# A nanobody against a DUF2914 protein from Fodinibius

The target was a DUF2914 domain-containing protein from Fodinibius, possibly a single domain of the full protein. Its site combined strand residues with neighbouring loops.

Target sequence: MNIYKVSLLALFLFISGIAHAQNLEVEDIKLATAVEKHEAIGIDTTFTADVGTIYCYTIIKDATDSTQINHAWYYDGEEKARIPLTIAPSSRWRTWSSKSILPTWTGDWRVEVEDSKGNVIAEQSFTIHN

Starting nanobody: QVQLVESGGGLVQSGDSLRLSCTASGRLSDLDIVGWYRQAPGKRRELVADIDDDGEPYYADSVKGRFTISRDNTKDTVYLQMNSLKPEDTAVYYCNAVDESGVYVYWGKGTQVTVSS

Here is the predicted structure of the unmutated complex.
């Protein structure tokens, strides 16, 4: 299926809806030890080195069209993972990624939320200690 | 594939009520977010109300207090009860549903609601 041929006809008629790509609003960003039934569990910004897995949980408000964000995980300023997440049209879209943590990865961490253009639209730092 | 079929639109007078229904061809319980959008002539499509699989509703400010969304998974149907209708509510109303992953997004063909003064 050639999206160009079908979408292009529709795209010409989208002039009234031109705005640039939608500006996503992040309602919430949290670090957690689990996610169950769309809810973050064990929310904190400080964890011990034996935590195992940490989740980054985000809520995107008022998405009007399907789009994608990334969770970029940084340890000591170095990117350790970049995880794409689909955002669907909704008043509140709950989405998350996770990262397995080696016991030697103590120190400063940060997750950045990036929109589809690569803009950082939210971030959350956390620390892991012995 | 899930198809969404809206019904219940029509022409009414200001102050009247209407109830919109949206019936899914598959199991509604397999869908995470379901809701209603509307588009008036010359305007962008806007979210009216949606409801998640936990039953938590959201309403746009322009309809809060007048509209009620509900979800009946046993009938695979989403309802929008619209009370105290105003001419500003005139639009085509679209049912929307999204699966848990956000990858599958479904739209109905719409039902016209026209509110005369």
């Amino acid at each position: 299926m050639n999206i160009y041929k079908v979408s292009l006809l529709a795209l010409f008629l989208f002039i009234s809806g031109i705005a640039h790509a939608q500006n996503l609003e992040v309602e919430d960003i949290k670090l957690a030890t689990a996610v169950e039934k769309h809810e973050a569990i064990g929310i904190d910004t400080t964890f011990t080195a034996d935590v195992g897995t940490i989740y980054c949980y985000t809520i995107i408000k008022d998405a009007t069209d399907s789009t994608q964000i990334n969770h970029a995980w940084y340890y000591d300023g170095e990117e350790k993972a970049r995880i794409p997440l689909t955002i669907a049209p909704s008043s509140r879209w709950r989405t998350w990624s996770s990262k397995s943590i080696l016991p030697t990865w103590t120190g400063d961490w940060r997750v950045e939320v990036e929109d589809s253009k690569g803009n950082v639209i939210a971030e959350q730092s956390f620390t892991i200690h012995n | 594939q899930v198809q969404l079929v809206e019904s219940g639109g029509g022409l009414v007078q200001s102050g009247d009520s209407l109830r919109l229904s949206c019936t899914a061809s598959g199991r509604l319980s397999d869908l995470d977010i379901v809701g209603w959008y509307r588009q008036a002539p010359g305007k962008r499509r806007e979210l009216v109300a949606d409801i998640d699989d936990d039953g938590e509703p959201y309403y746009a400010d322009s309809v809060k207090g007048r509209f009620t969304i509900s979800r009946d998974n046993t009938k695979d149907t989403v309802y929008l009860q619209m009370n105290s209708l105003k001419p500003e509510d005139t639009a085509v109303y679209y049912c929307n549903a999204v699966d848990e992953s956000g990858v599958y997004v479904y739209w109905g063909k719409g039902t016209q609601v026209t509110v005369s003064s």

The site comprised target H38, the loop from D62 to S66, T86, and the stretch from A88 to R94. Numbering is sequential along each chain rather than by an antibody scheme. All structures and binding changes were computed, not measured. Each step made substitutions in the parent sequence, the best nanobody up to that point.

## The CDRs around target S91 and W93

The first step combined D53->E in CDR2 with G102->V in CDR3. D53 had grazed target H38 and R94, and G102 had lain lightly against target T86, A88 and W93. Given this pair, the model expected greatly diminished binding. It found no reliable placement for the variant. Valine may have crowded a spot where glycine needed little room, though the two effects could not be separated.

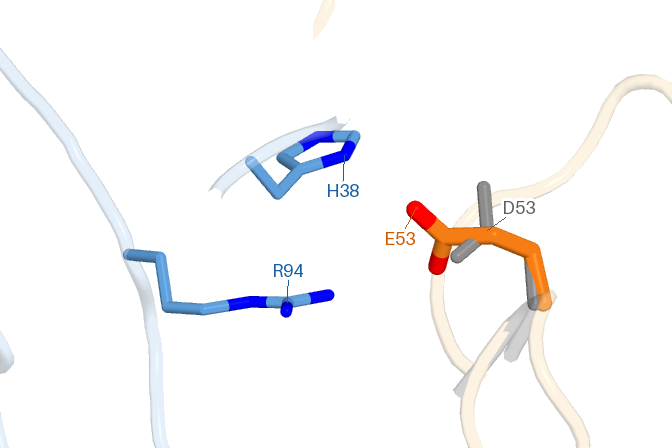
D53->E laid onto the parent pose near target H38 and R94, with the old side chain gray, the new one orange and target residues blue. Throughout, dashed lines are the polar contacts of just the one model drawn; only those that persist from model to model count as bonds in the text.

Next came D50->V and D54->N in CDR2, with V105->L in CDR3. D50 had hydrogen-bonded to both the backbone and side chain of target S91, D54 had formed a salt bridge with target R94, and V105 had rested on target P89. Predicted binding got much worse, and the pose was uncertain. Valine lacks hydrogen-bonding groups in its side chain and asparagine lacks charge, so lost polar pairing was a plausible cause.

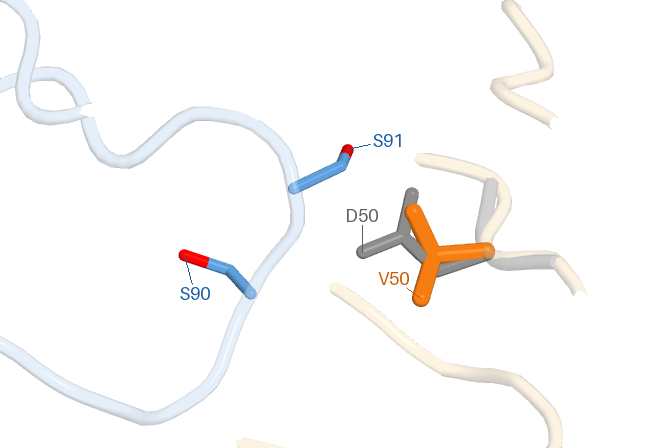
D50->V laid onto the parent pose beside target S90 and S91.

D50->Q was then joined by E100->H and V103->Y in CDR3. D50 had held target S91, E100 had leaned on target H38, and V103 had brushed target T86. The prediction flagged a large possible loss of affinity, with no dependable complex. Glutamine can form hydrogen bonds, but its greater length and missing charge may have suited S91 poorly.

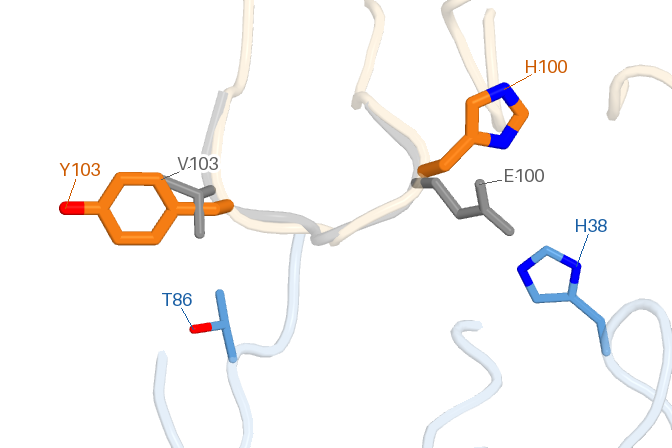
V103->Y and E100->H laid onto the parent pose near target T86 and H38.

Y58->F and G102->A were smaller changes. Y58, in CDR2, had lain against target S91, and G102 had skimmed target T86, A88 and W93. In this variant, predicted recognition was poorer and the placement unresolved. No target hydrogen bond had been seen for the Y58 hydroxyl, which left the added methyl at 102 a reasonable suspect.

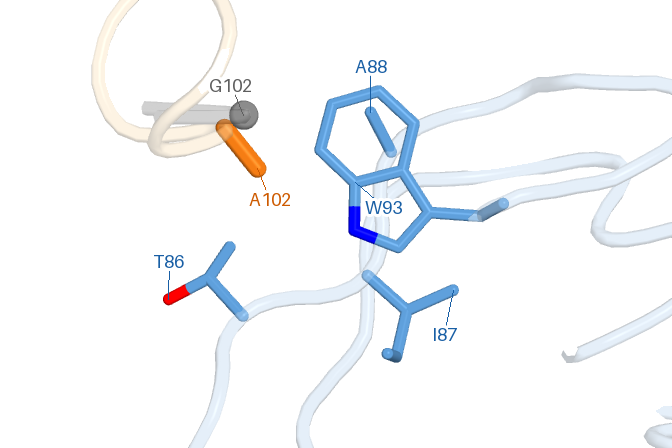
G102->A among target T86, I87, A88 and W93.

The following step paired D32->R and I33->N in CDR1 with V105->Y. D32 had lightly met target H38, W93 and R94, I33 had nestled against target S90 and W93, and V105 had covered target P89. The modelled effect on binding was negative, and no pose was trustworthy. Arginine could have repelled R94, while asparagine offered less nonpolar surface to the tryptophan ring.

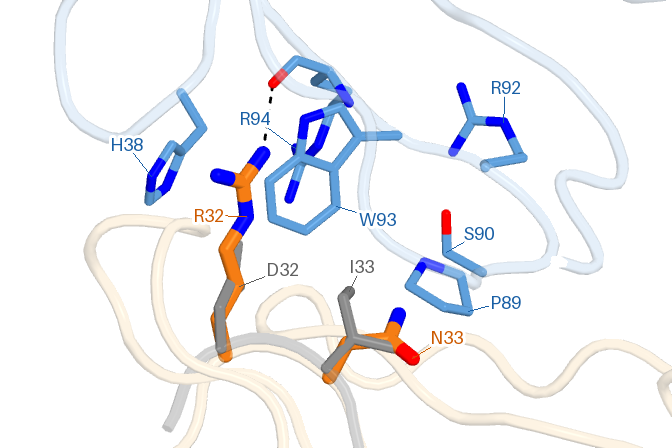
D32->R and I33->N near target H38, S90, W93 and R94.

D50->S and Y58->R both altered the surroundings of target S91, which D50 had hydrogen-bonded and Y58 had flanked. The predicted consequence was severely weakened binding, without a settled pose. Serine may have been too short to replace the carboxylate, and flexible arginine a poor stand-in for a flat ring.

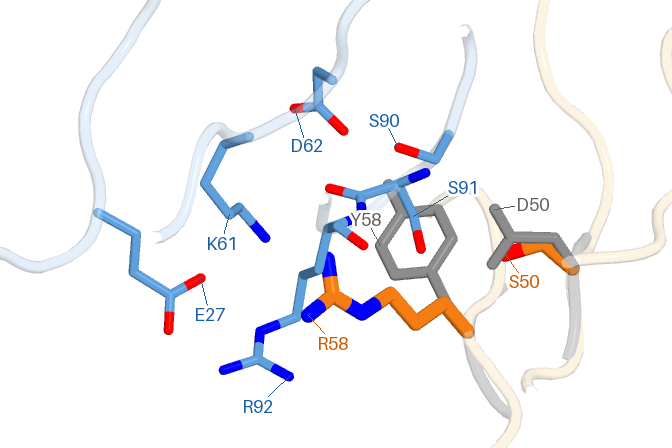
D50->S and Y58->R laid onto the parent pose, with target D62, S90, S91 and R92 among the residues drawn.

## The rim along target T86, H38 and R94

D53->H and S101->M replaced peripheral residues. D53 had just reached target H38 and R94, and S101, in CDR3, had just reached target T86 and W93. Given these substitutions, the model expected sharply diminished binding and could not place the nanobody reliably. The faint original contacts did not explain so large a loss.

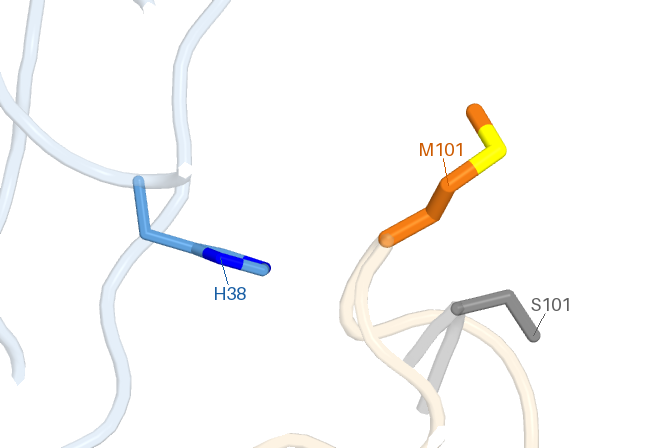
S101->M shown with target H38.

N96->Y and D99->P lay in CDR3, where N96 had grazed target P89 and D99 target W93. Predicted binding became far worse, and the complex was poorly defined. A bulky ring or a proline-constrained backbone could have distorted the loop that presented the neighbouring binder residue V98 to target A88 and W93.

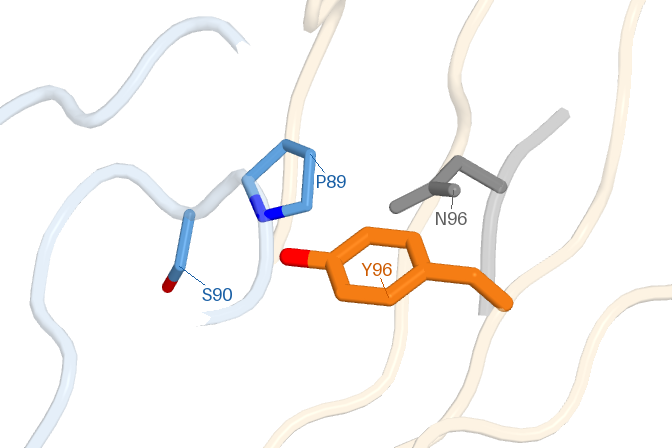
N96->Y near target P89 and S90.

D32->E and D53->E lengthened two acidic side chains. Both had lightly touched target H38 and R94, and D32 had also reached target W93. The prediction flagged little or no change in affinity. E32 settled against H38 and W93 and formed a salt bridge with R94, while E53 only brushed H38. The added contacts brought no evident gain, and the parent sequence was kept. Tolerance of E53 here pointed toward G102->V as the problem in the first step.

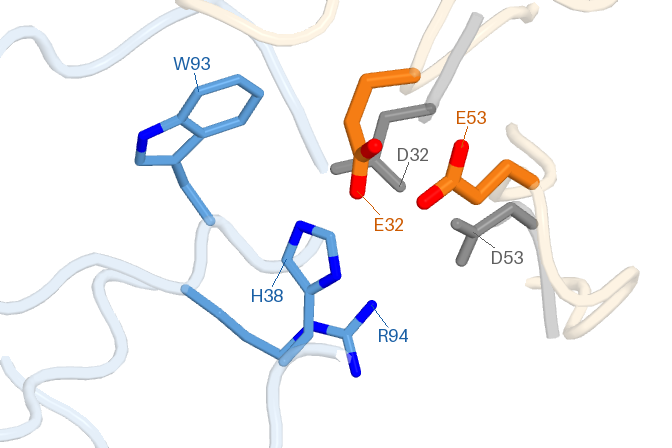
D32->E and D53->E beside target H38, W93 and R94.

D32->Y and D53->Y put aromatic rings in place of the same aspartates, with their glancing contacts around target H38 and R94. In this variant, predicted recognition was better, and it became the parent sequence. Y32 lay against target H38 and W93, whereas Y53 made no lasting target contact. Framework residue Y37 also gained contact with target P89. A ring at 32 plausibly complemented the two target rings, although that substitution was not tested alone.

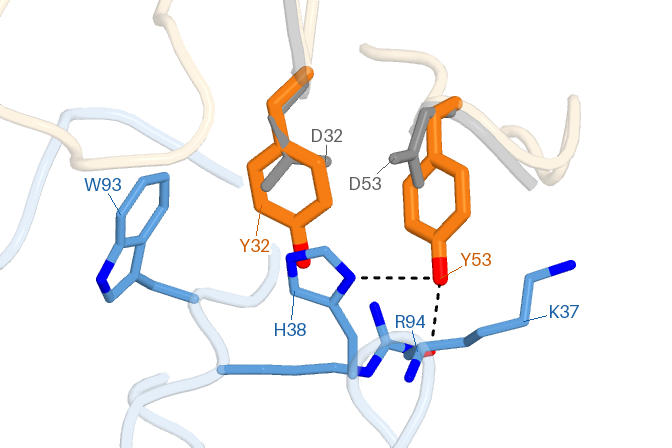
D32->Y and D53->Y with target K37, H38, W93 and R94.

The next step combined the reversion Y53->D with D99->T and V103->L. In the new parent, Y53 and V103 had no consistent target contact, and D99 had only skimmed target W93. The modelled effect on binding was positive, and all three substitutions were carried forward. D53 stayed clear of the target, T99 still grazed W93, and L103 just reached target T86. These slender contacts did not explain the gain, but the tyrosine at 53 appeared dispensable.

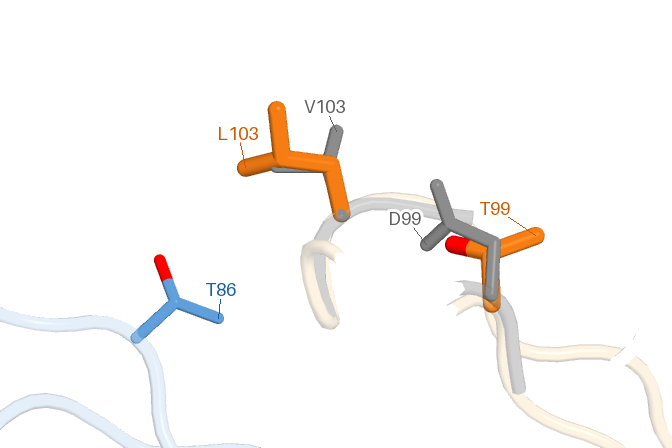
D99->T and V103->L shown with target T86.

## The aromatic patch and the serine loop

D50->H, E100->Y and V105->Q changed well-engaged positions. D50 had hydrogen-bonded to target S91, E100 by now had a hydrogen bond to target H38, and V105 had rested on target P89. The predicted consequence was greatly weakened binding, with no credible pose. Replacing both carboxylates with rings probably disrupted polar pairing, and glutamine may have suited proline less well than valine did.

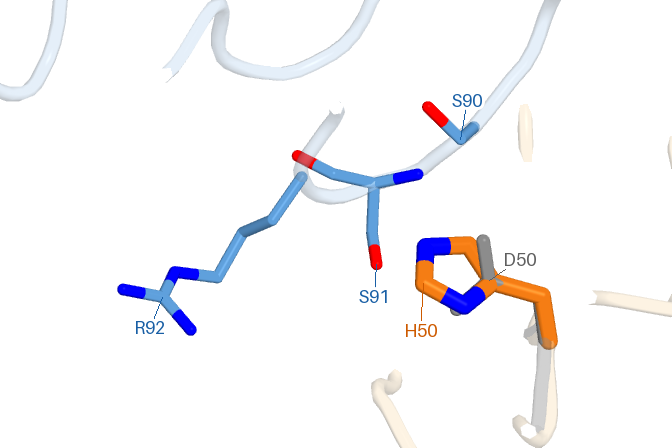
D50->H laid onto the parent pose beside target S90, S91 and R92.

Y32->T was tried with G102->A. Y32 had spanned target H38 and W93, and G102 had sat lightly by target T86, A88 and W93. Given this pair, the model expected much diminished binding. T32 kept W93 but lost H38, while A102 pressed more closely on T86 and W93. Threonine was apparently too small to span both rings, and closer contact at 102 did not compensate.

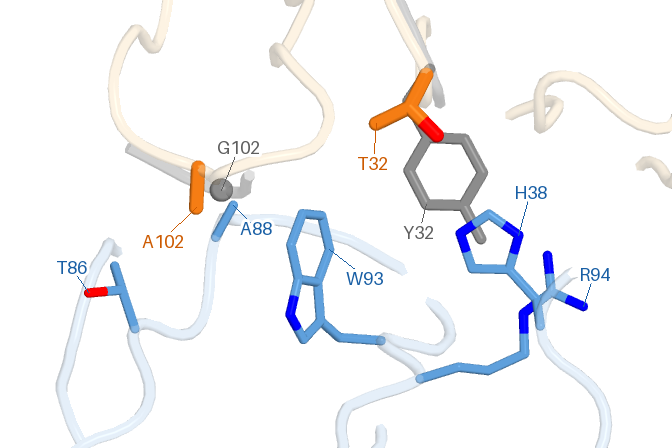
G102->A and Y32->T among target H38, T86, A88, W93 and R94.

Y32->F, D50->L and V98->R followed. Y32 had contacted target H38 and W93, D50 had bonded to target S91, and V98 had fitted against target A88 and W93. Predicted binding got far worse, and the placement was indeterminate. Leucine could not supply the hydrogen bonds, and arginine brought bulk and charge to a nonpolar spot, so either might have accounted for the loss.

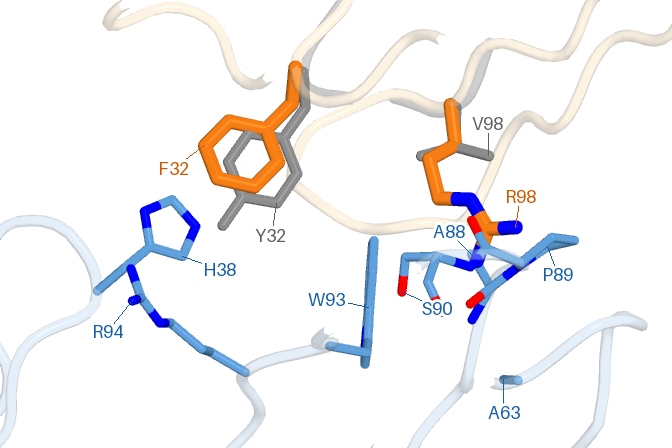
V98->R and Y32->F laid onto the parent pose near target H38, A88, P89 and W93.

Y32->K and G102->S replaced the ring lying on target H38 and W93 and the glycine bordering target T86, A88 and W93. The prediction flagged a steep possible fall in affinity, and no reliable complex emerged. Like the earlier arginine, lysine may have been unwelcome near target R94, while serine again added a side chain at 102.

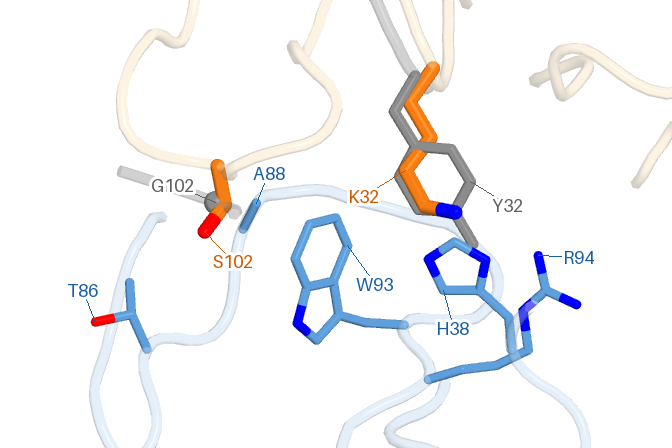
Y32->K and G102->S near target H38, T86, A88, W93 and R94.

Y32->F, I33->V and S101->T were all conservative. Y32 had lain on target H38 and W93, I33 had fitted against target S90 and W93, and S101 had brushed target T86 and W93. In this variant, predicted recognition was much poorer. F32 and T101 kept their predecessors' contacts, but V33 only grazed S90 and W93. The shorter side chain was the most visible defect, though the lost hydroxyl at 32 or branching at 101 could also have mattered.

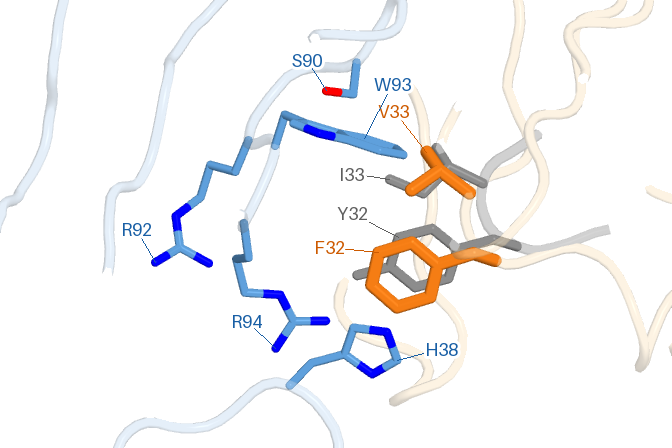
Y32->F and I33->V beside target H38, S90, R92, W93 and R94.

D50->I and T99->I introduced isoleucines where D50 had hydrogen-bonded to target S91 and T99 had faintly touched target W93. The modelled effect on binding was strongly negative, leaving the pose in doubt. As with the other replacements at 50, losing the short carboxylate beside S91 was the likeliest reason.

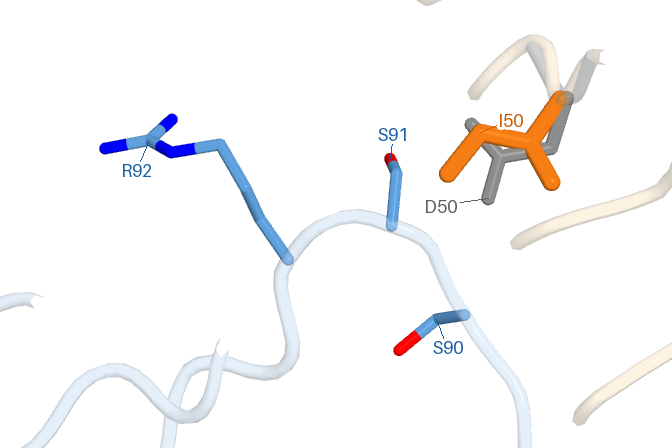
D50->I laid onto the parent pose beside target S90, S91 and R92.

## CDR3 against target T86 and P89

S101->L, G102->L and V105->T reshaped CDR3. S101 and G102 had skimmed target T86 and W93, with G102 also near target A88, and V105 had rested on target P89. The predicted consequence was greatly weakened binding. Neither leucine held a steady target contact, although T105 stayed on P89.

Binder Y32 gained a hydrogen bond and binder D52 a salt bridge, both to target R94, and L103 moved against target W93. However, E100 lost target H38, and framework R45 lost its hydrogen bond to the backbone of target T64. The bulkier loop seemed to have shifted the interface at a net cost.

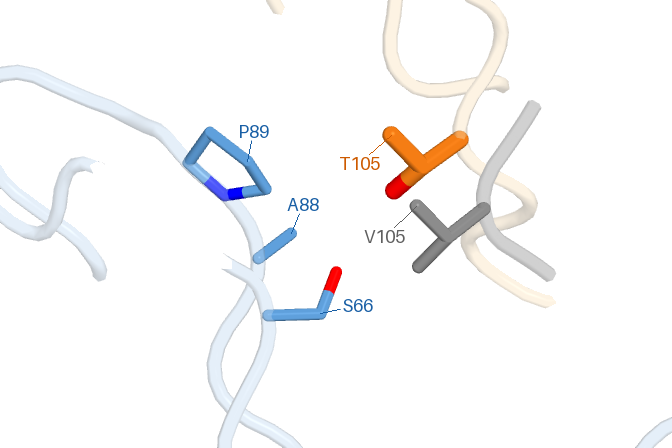
V105->T near target S66, A88 and P89.

## The assembled interface

The best design carried D32->Y, D99->T and V103->L. Its predicted binding was far better than that of the starting nanobody, and its interface was modelled with confidence.

Final nanobody: QVQLVESGGGLVQSGDSLRLSCTASGRLSDLYIVGWYRQAPGKRRELVADIDDDGEPYYADSVKGRFTISRDNTKDTVYLQMNSLKPEDTAVYYCNAVTESGLYVYWGKGTQVTVSS

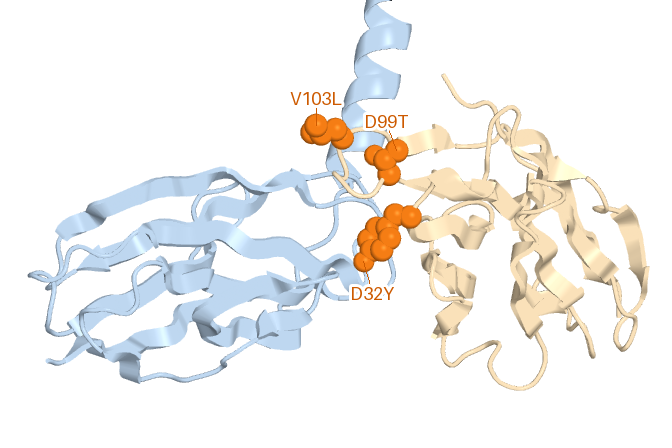
The whole final complex, with the target pale blue, the nanobody pale orange and side chains that differ from the start as orange spheres.

Because substitutions always came in groups, preferences at single positions remained inferences. The predictions favored a short carboxylate at binder position 50, hydrogen-bonded to target S91 and accompanied by L47 and Y58. Around target W93 they favored tyrosine at 32, which also reached target H38, with isoleucine at 33 and valine at 98. Glutamate at 100 supplied a hydrogen bond to H38.

Target P89 was covered by the nonpolar surfaces of binder Y37, V105 and W107. The framework also provided polar anchors, never themselves varied: Y37 bonded to the backbone of target S90, and R45 paired with target D65 and the backbone of T64. The starting salt bridges from D52 and D54 to target R94 were not among the final contacts, so they appeared less central.

The predictions argued against replacing D50, shortening I33, placing positive charge at 32 or 98, and enlarging S101 or G102. They favored a binder that matched the target's serine loop with hydrogen bonds, covered its rings with well-fitted aromatic and aliphatic side chains, and stayed small at 101 and 102.